The target is MoaD from Desulfurella, a small sulfur-carrier protein of molybdenum cofactor biosynthesis. Its site is a largely hydrophobic patch of strands, edged by loops and a helix.

Target sequence: MIIRFYSTLREKVGKSVEINKDQVDIKSLIELLGIKDYIVDNNNLVIGTMILVNGKNILHINGLGTIVKNNDSVDFFPPAAGG

Starting minibinder, 77 residues: SNLDTIDGALSDLNALLKKVSGSPRMASKVRTRIRAVENFKKLAIEVADDPIKASAVAQNAVEQRDAAIAEVRALQQ

In silico complex, binder last:
């Protein structure tokens, strides 16, 4: 799977990473990527976070339980910094 | 355009903020959504070359506005 990061998240973890796994859910992926502190508060996405799987917002799929497969593309758009 | 869609959501949120400015609790909820939509405007510019991503950002801005309306209505009950 190819993972892309935007805005202030790029500065912290880079532009992209490739992960070779058959599947993973978004919650586990966030933990594996080490980005939980930027986009999760008390087991919920911080307001203003958007996560796309193949261009589709996970809130229209299964939220943090959305399954990502090895051929999928994931985009992380973080909330406003300091906001 | 996607930027027009985002600006419309911002205009609606600012109007809502004026209506609830006498309630700090409601105003705080609306301001949180305004900050999110302002950030999405910046993101829409960053991804302008990608119509799918730019459209997703604009749609999410609309959803932030709708969430603010729902949050205010819930606090008024």
């Amino acid at each position: 799977m190819i993972i892309r990061f935007y805005s202030t998240l790029r500065e912290k973890v880079g532009k992209s990473v490739e992960i070779n796994k058959d599947q993973v859910d978004i919650k586990s992926l966030i933990e594996l990527l080490g980005i939980k502190d930027y986009i999760v508060d008390n087991n919920n996405l911080v307001i203003g976070t958007m996560i796309l799987v193949n261009g589709k917002n996970i809130l229209h799929i299964n939220g943090l339980g959305t399954i990502v497969k090895n051929n999928d593309s994931v985009d992380f758009f973080p909330p406003a910094a300091g906001g | 355009s996607n930027l027009d869609t985002i600006d419309g959501a911002l205009s609606d949120l600012n109007a809502l903020l004026k209506k609830v400015s006498g309630s700090p609790r409601m105003a705080s909820k609306v301001r949180t959504r305004i900050r999110a939509v302002e950030n999405f405007k910046k993101l829409a510019i960053e991804v302008a070359d990608d119509p799918i991503k730019a459209s997703a950002v604009a749609q999410n801005a609309v959803e932030q506005r709708d969430a603010a309306i729902a949050e205010v209505r819930a606090l008024q009950q």

The binder's helices 2 and 3 cover target Y6, M50, L52 and F77, beside the charged R4 and D75. All structures and outcomes here come from computation, not experiment. Swaps always refer to the binder, and the starting design is the first lead.

## Design 1

Problem: Where does I52T+N60F land relative to the current lead?

Solution: On par in predicted binding, so the lead stays. In helix 3, T52 touches target G55 as isoleucine does. F60 keeps the asparagine's contact with target M50 and adds G48 and T49, without a net gain.

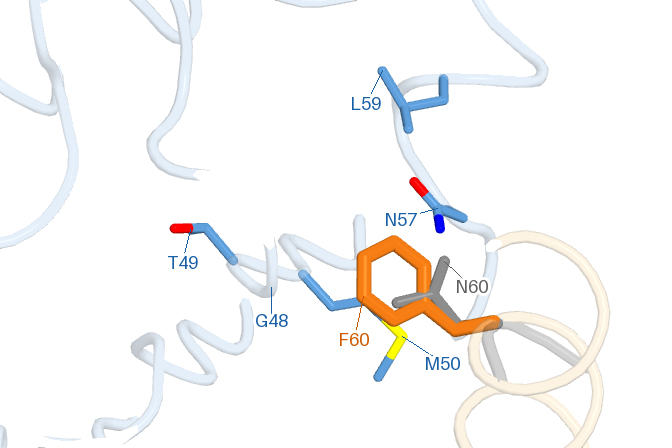
N60F is shown near target G48, T49 and M50, with the old side chain gray, the new one orange and target residues blue. Here and below, any dashes link polar atoms that lie close in one sampled model; the text goes by what most predictions agree on, which may be fewer bonds.

## Design 2

Problem: Comment on whether D12E favours or disfavours binding.

Solution: It is predicted to do neither and is dropped. Position 12, in helix 1, makes no lasting target contact with either acidic side chain.

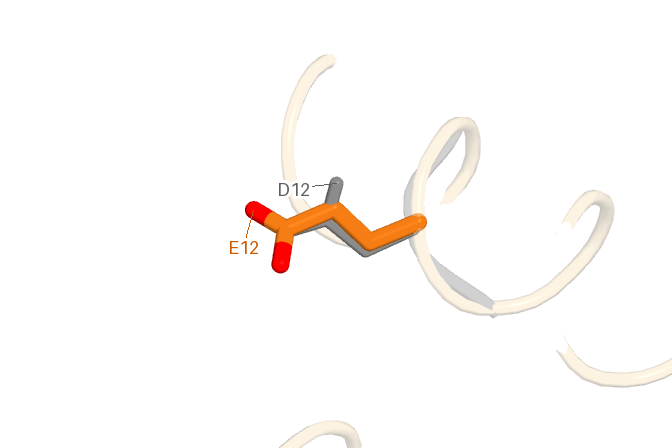
D12E is shown, with no target residue close enough to draw.

## Design 3

Problem: R25E+N60F and the current lead bind about equally. True or false?

Solution: True, as modelled, so neither swap is kept. Position 25 in helix 2 reverses charge without engaging the target. F60 again extends the contact from target M50 to G48 and T49.

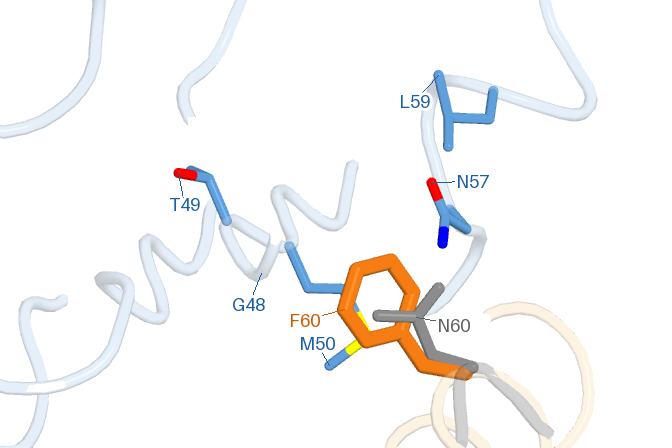
N60F is shown with target G48, T49, M50, N57 and L59.

## Design 4

Problem: Where does L43V land against the current lead?

Solution: Level in predicted binding, and L43 stays. The smaller valine still meets target F77, suggesting that either hydrophobic residue suits this helix 2 position. Binder E46 gains a hydrogen bond to target S7, while binder A56 loses target M50.

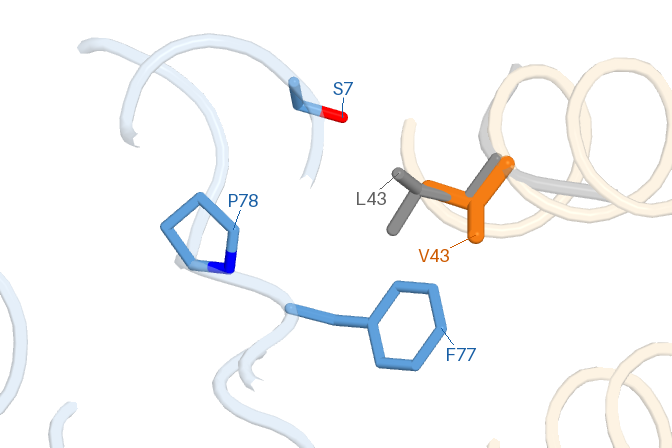
L43V is shown with target S7, F77 and P78.

## Design 5

Problem: Does A48S+N60F favour or disfavour binding?

Solution: Neither, by prediction, and the lead is unchanged. Loop position 48 has no stable target contact as alanine or serine. The F60 ring once more lies across target G48, T49 and M50, where asparagine meets only M50.

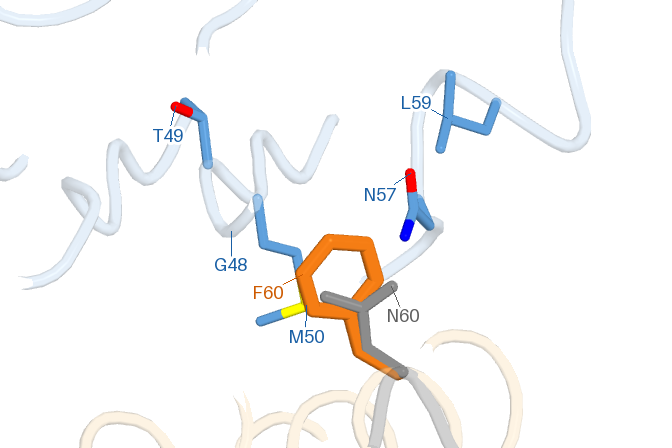
N60F is shown beside target G48, T49 and M50.

## Design 6

Problem: R35E binds about as well as the current lead. True or false?

Solution: True, as computed, and R35 remains. Neither side chain holds onto the target from this helix 2 position, which may explain why reversing the charge matters little.

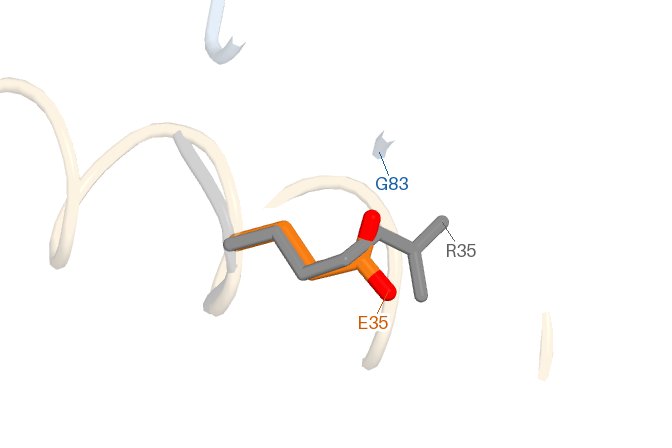
R35E is shown with target G83.

## Design 7

Problem: Where does F40R+K53Y land relative to the current lead?

Solution: Far below it in predicted binding, so it is discarded. In the lead, F40 of helix 2 rests on target G48 and M50. K53 of helix 3 hydrogen-bonds to target Y6 and forms a salt bridge with D75. The variant cannot be placed reliably, so its contacts are unknown. Putting charge against methionine or losing the salt bridge could each be costly.

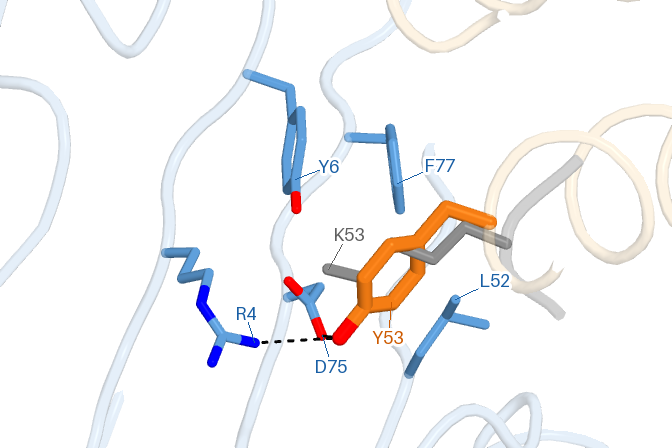
K53Y is shown with target R4, Y6, D75 and F77.

## Design 8

Problem: Comment on whether R35N+L43E favours or disfavours binding.

Solution: It strongly disfavours predicted binding and is dropped. Position 35, previously free, now grazes target A80. E43 still meets target F77, but a carboxylate probably suits that ring poorly compared with leucine. Binder K53 also stops leaning on target Y6, and binder A56 loses target M50. Neither swap is tested alone.

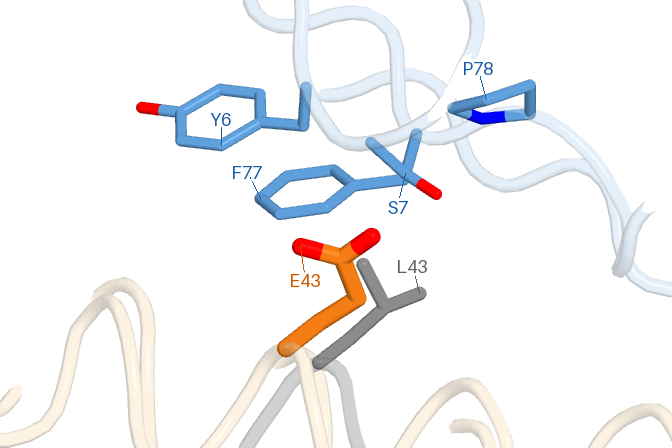
L43E is shown with target Y6, S7, F77 and P78.

## Design 9

Problem: A36K+I52K and the current lead bind about equally. True or false?

Solution: False; predicted binding is far worse, and the lead stands. A36 in helix 2 only brushes target I47 and G48, while binder I52 rests on target G55. With the lysines, no dependable arrangement emerges. Their long, charged side chains may fit badly against these uncharged loops, though either could be responsible.

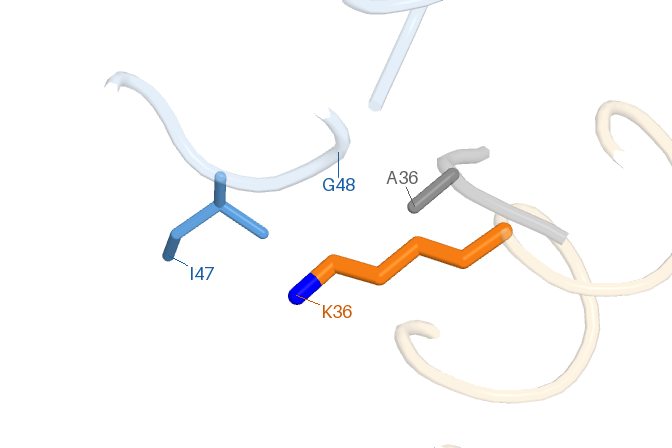
A36K is shown with target I47 and G48.

## Design 10

Problem: Where does L43S+A56G land against the current lead?

Solution: Far below it in computed binding, so neither swap survives. S43 still touches target F77 but offers less hydrophobic surface. In helix 3, A56 nestles against target M50 and L52, whereas glycine only skims M50 and G55. Binder K53 loses its packing against target Y6, although binder E63 settles against target H60. Together, the swaps probably thin the hydrophobic centre.

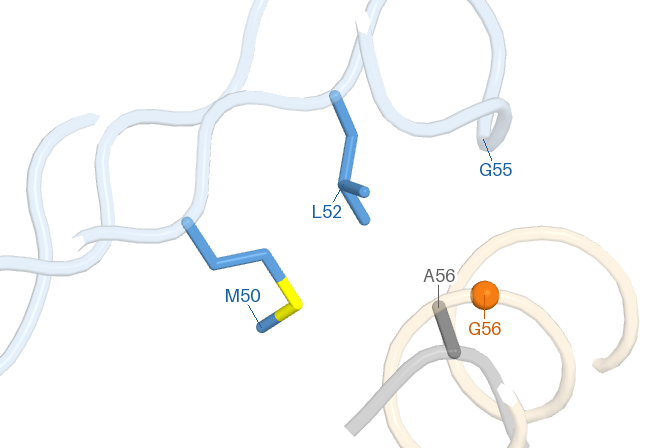
A56G is shown with target M50, L52 and G55.

## Design 11

Problem: Does N60F+Q64N favour or disfavour binding?

Solution: It favours predicted binding and becomes the current lead. Beyond target M50, F60 now reaches T49 and L59, while binder F40 loses M50. Position 64 in helix 3 lightly touches target I47 and G48 before and after. N60F brings no gain with its earlier partners, so the shorter N64 may help the ring settle towards hydrophobic L59. Q64N is not tested alone, so the credit belongs to the pair.

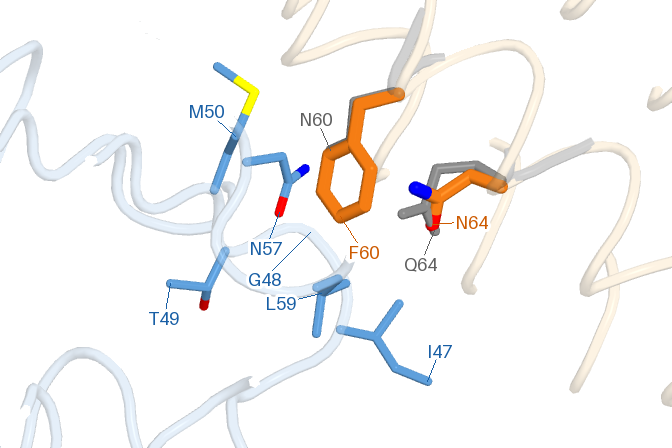
N60F+Q64N is shown with target I47, G48, T49, M50 and L59.

## Design 12

Problem: E46T+F60E binds about as well as the current lead. True or false?

Solution: False; it is expected to bind far worse and is dropped. E46 in helix 2 hydrogen-bonds to the target S7 backbone and forms a salt bridge with R10; threonine does neither. E60 keeps target M50 and hydrogen-bonds to N57, but gives up T49 and L59. Binder F40 regains target M50, while binder K53 loses its packing with target Y6. Lost polar links and lost aromatic surface may both contribute.

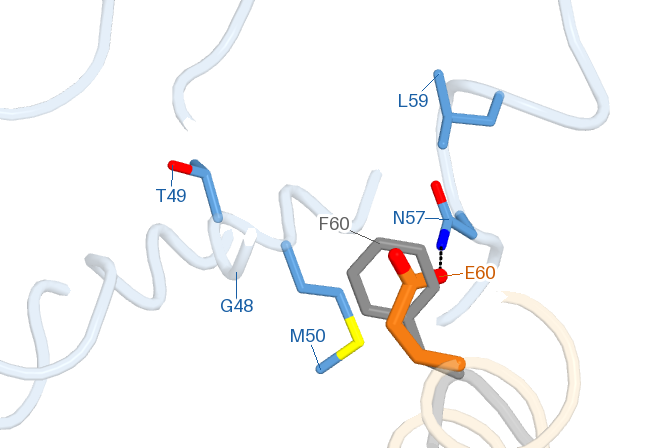
F60E is shown with target T49, M50, N57 and L59.

## Design 13

Problem: Where does A36L land relative to the current lead?

Solution: Below it in predicted binding, so A36 stays. Leucine presses on target I47 and G48, which alanine hardly reaches. However, binder T32 loses target I47, and binder N39 and E46 lose their hydrogen bonds to the backbones of target P78 and S7. Although binder F60 gains target G48, the added bulk seems to nudge helix 2 out of place.

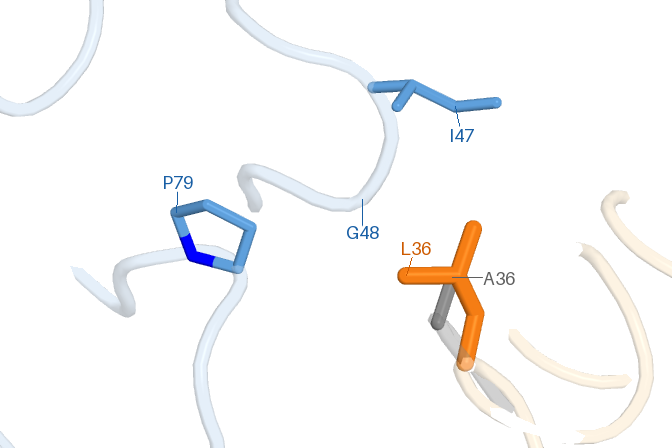
A36L is shown with target I47, G48 and P79.

## Design 14

Problem: Comment on whether F40M+F60L favours or disfavours binding.

Solution: It strongly disfavours modelled binding, and both phenylalanines stay. In the lead, F40 covers target G48, and F60 covers target T49, M50 and L59. The variant has no trustworthy bound structure. Both replacements are hydrophobic, so ring size or shape probably matters at one or both positions.

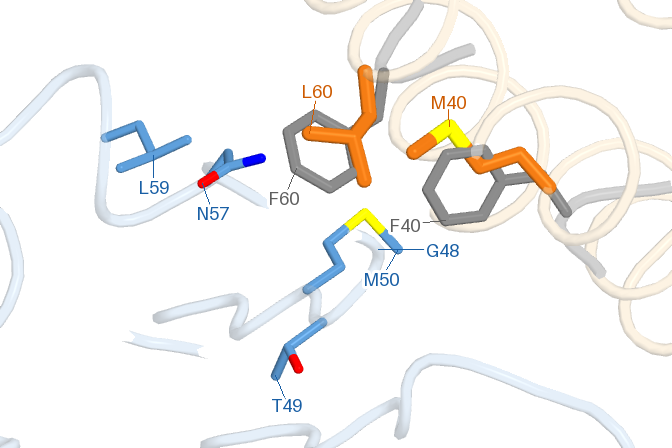
F40M+F60L is shown with target G48, T49, M50 and L59.

## Design 15

Problem: V57L and the current lead bind about equally. True or false?

Solution: False; it is predicted to bind better and becomes the current lead. This helix 3 position contacts target M50 with either residue. Binder E46 loses its hydrogen bond to the target S7 backbone, and binder V47 loses target F77. The longer leucine may fit M50 more snugly, but the contacts alone do not explain the gain.

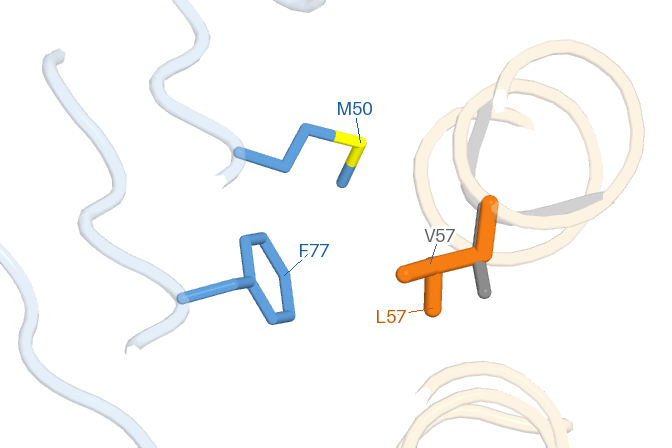
V57L is shown with target M50 and F77.

## Design 16

Problem: Where does K53Q land against the current lead?

Solution: Far below it in predicted binding, so K53 stays. Lysine lies along target Y6, D75 and F77 and forms a salt bridge with D75, despite the positive target R4 nearby. With glutamine, the binder's placement is uncertain. This lone swap shows that K53 matters, probably through its charge and reach.

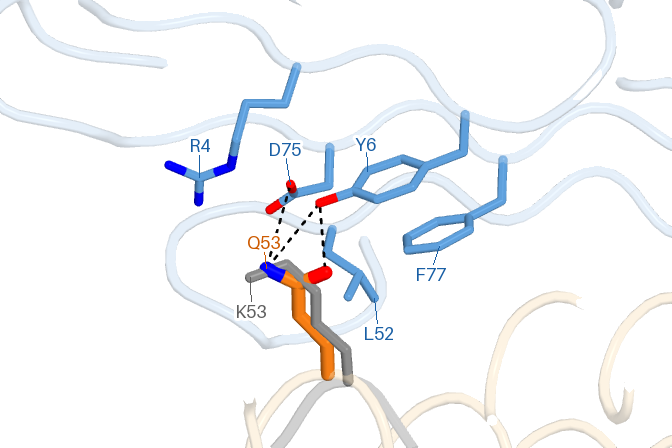
K53Q is shown with target R4, Y6, D75 and F77.

## What the target wants

The best design carries V57L+N60F+Q64N and is predicted to bind far better than the start, with a confidently modelled interface.

Final sequence: SNLDTIDGALSDLNALLKKVSGSPRMASKVRTRIRAVENFKKLAIEVADDPIKASALAQFAVENRDAAIAEVRALQQ

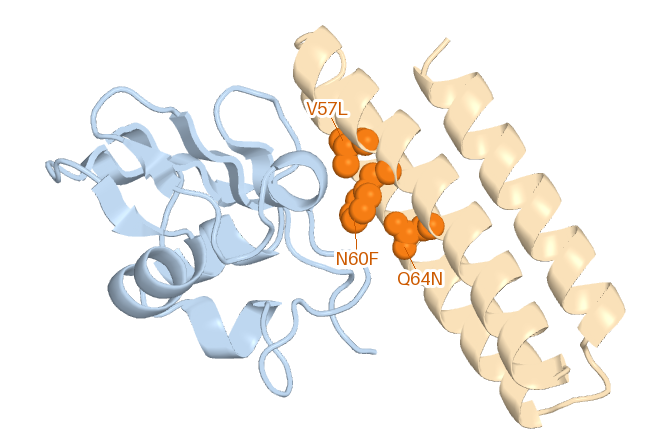
The final complex is shown with the target pale blue, the binder pale orange and the side chains of V57L+N60F+Q64N as orange spheres.

On helix 3, the predictions favour hydrophobic cover for target M50, L52 and L59: alanine at 56, leucine at 57, and phenylalanine at 60 together with N64. They also favour lysine at 53, facing target D75. On helix 2, they favour a small residue at 36 and leucine or valine at 43 against target F77, and they support keeping F40 over target G48. Binder N39 and E63 retain hydrogen bonds to the target P78 backbone and H60, though neither is varied.

The predictions argue against removing the lysine at 53 or adding bulk at 36. Less directly, paired swaps warn against polar or charged residues at 40 and 43, glutamate at 60, glycine at 56, and replacing both interface phenylalanines. The swaps tried at 12, 25, 35 and 48, which make little or no target contact, bring no predicted benefit.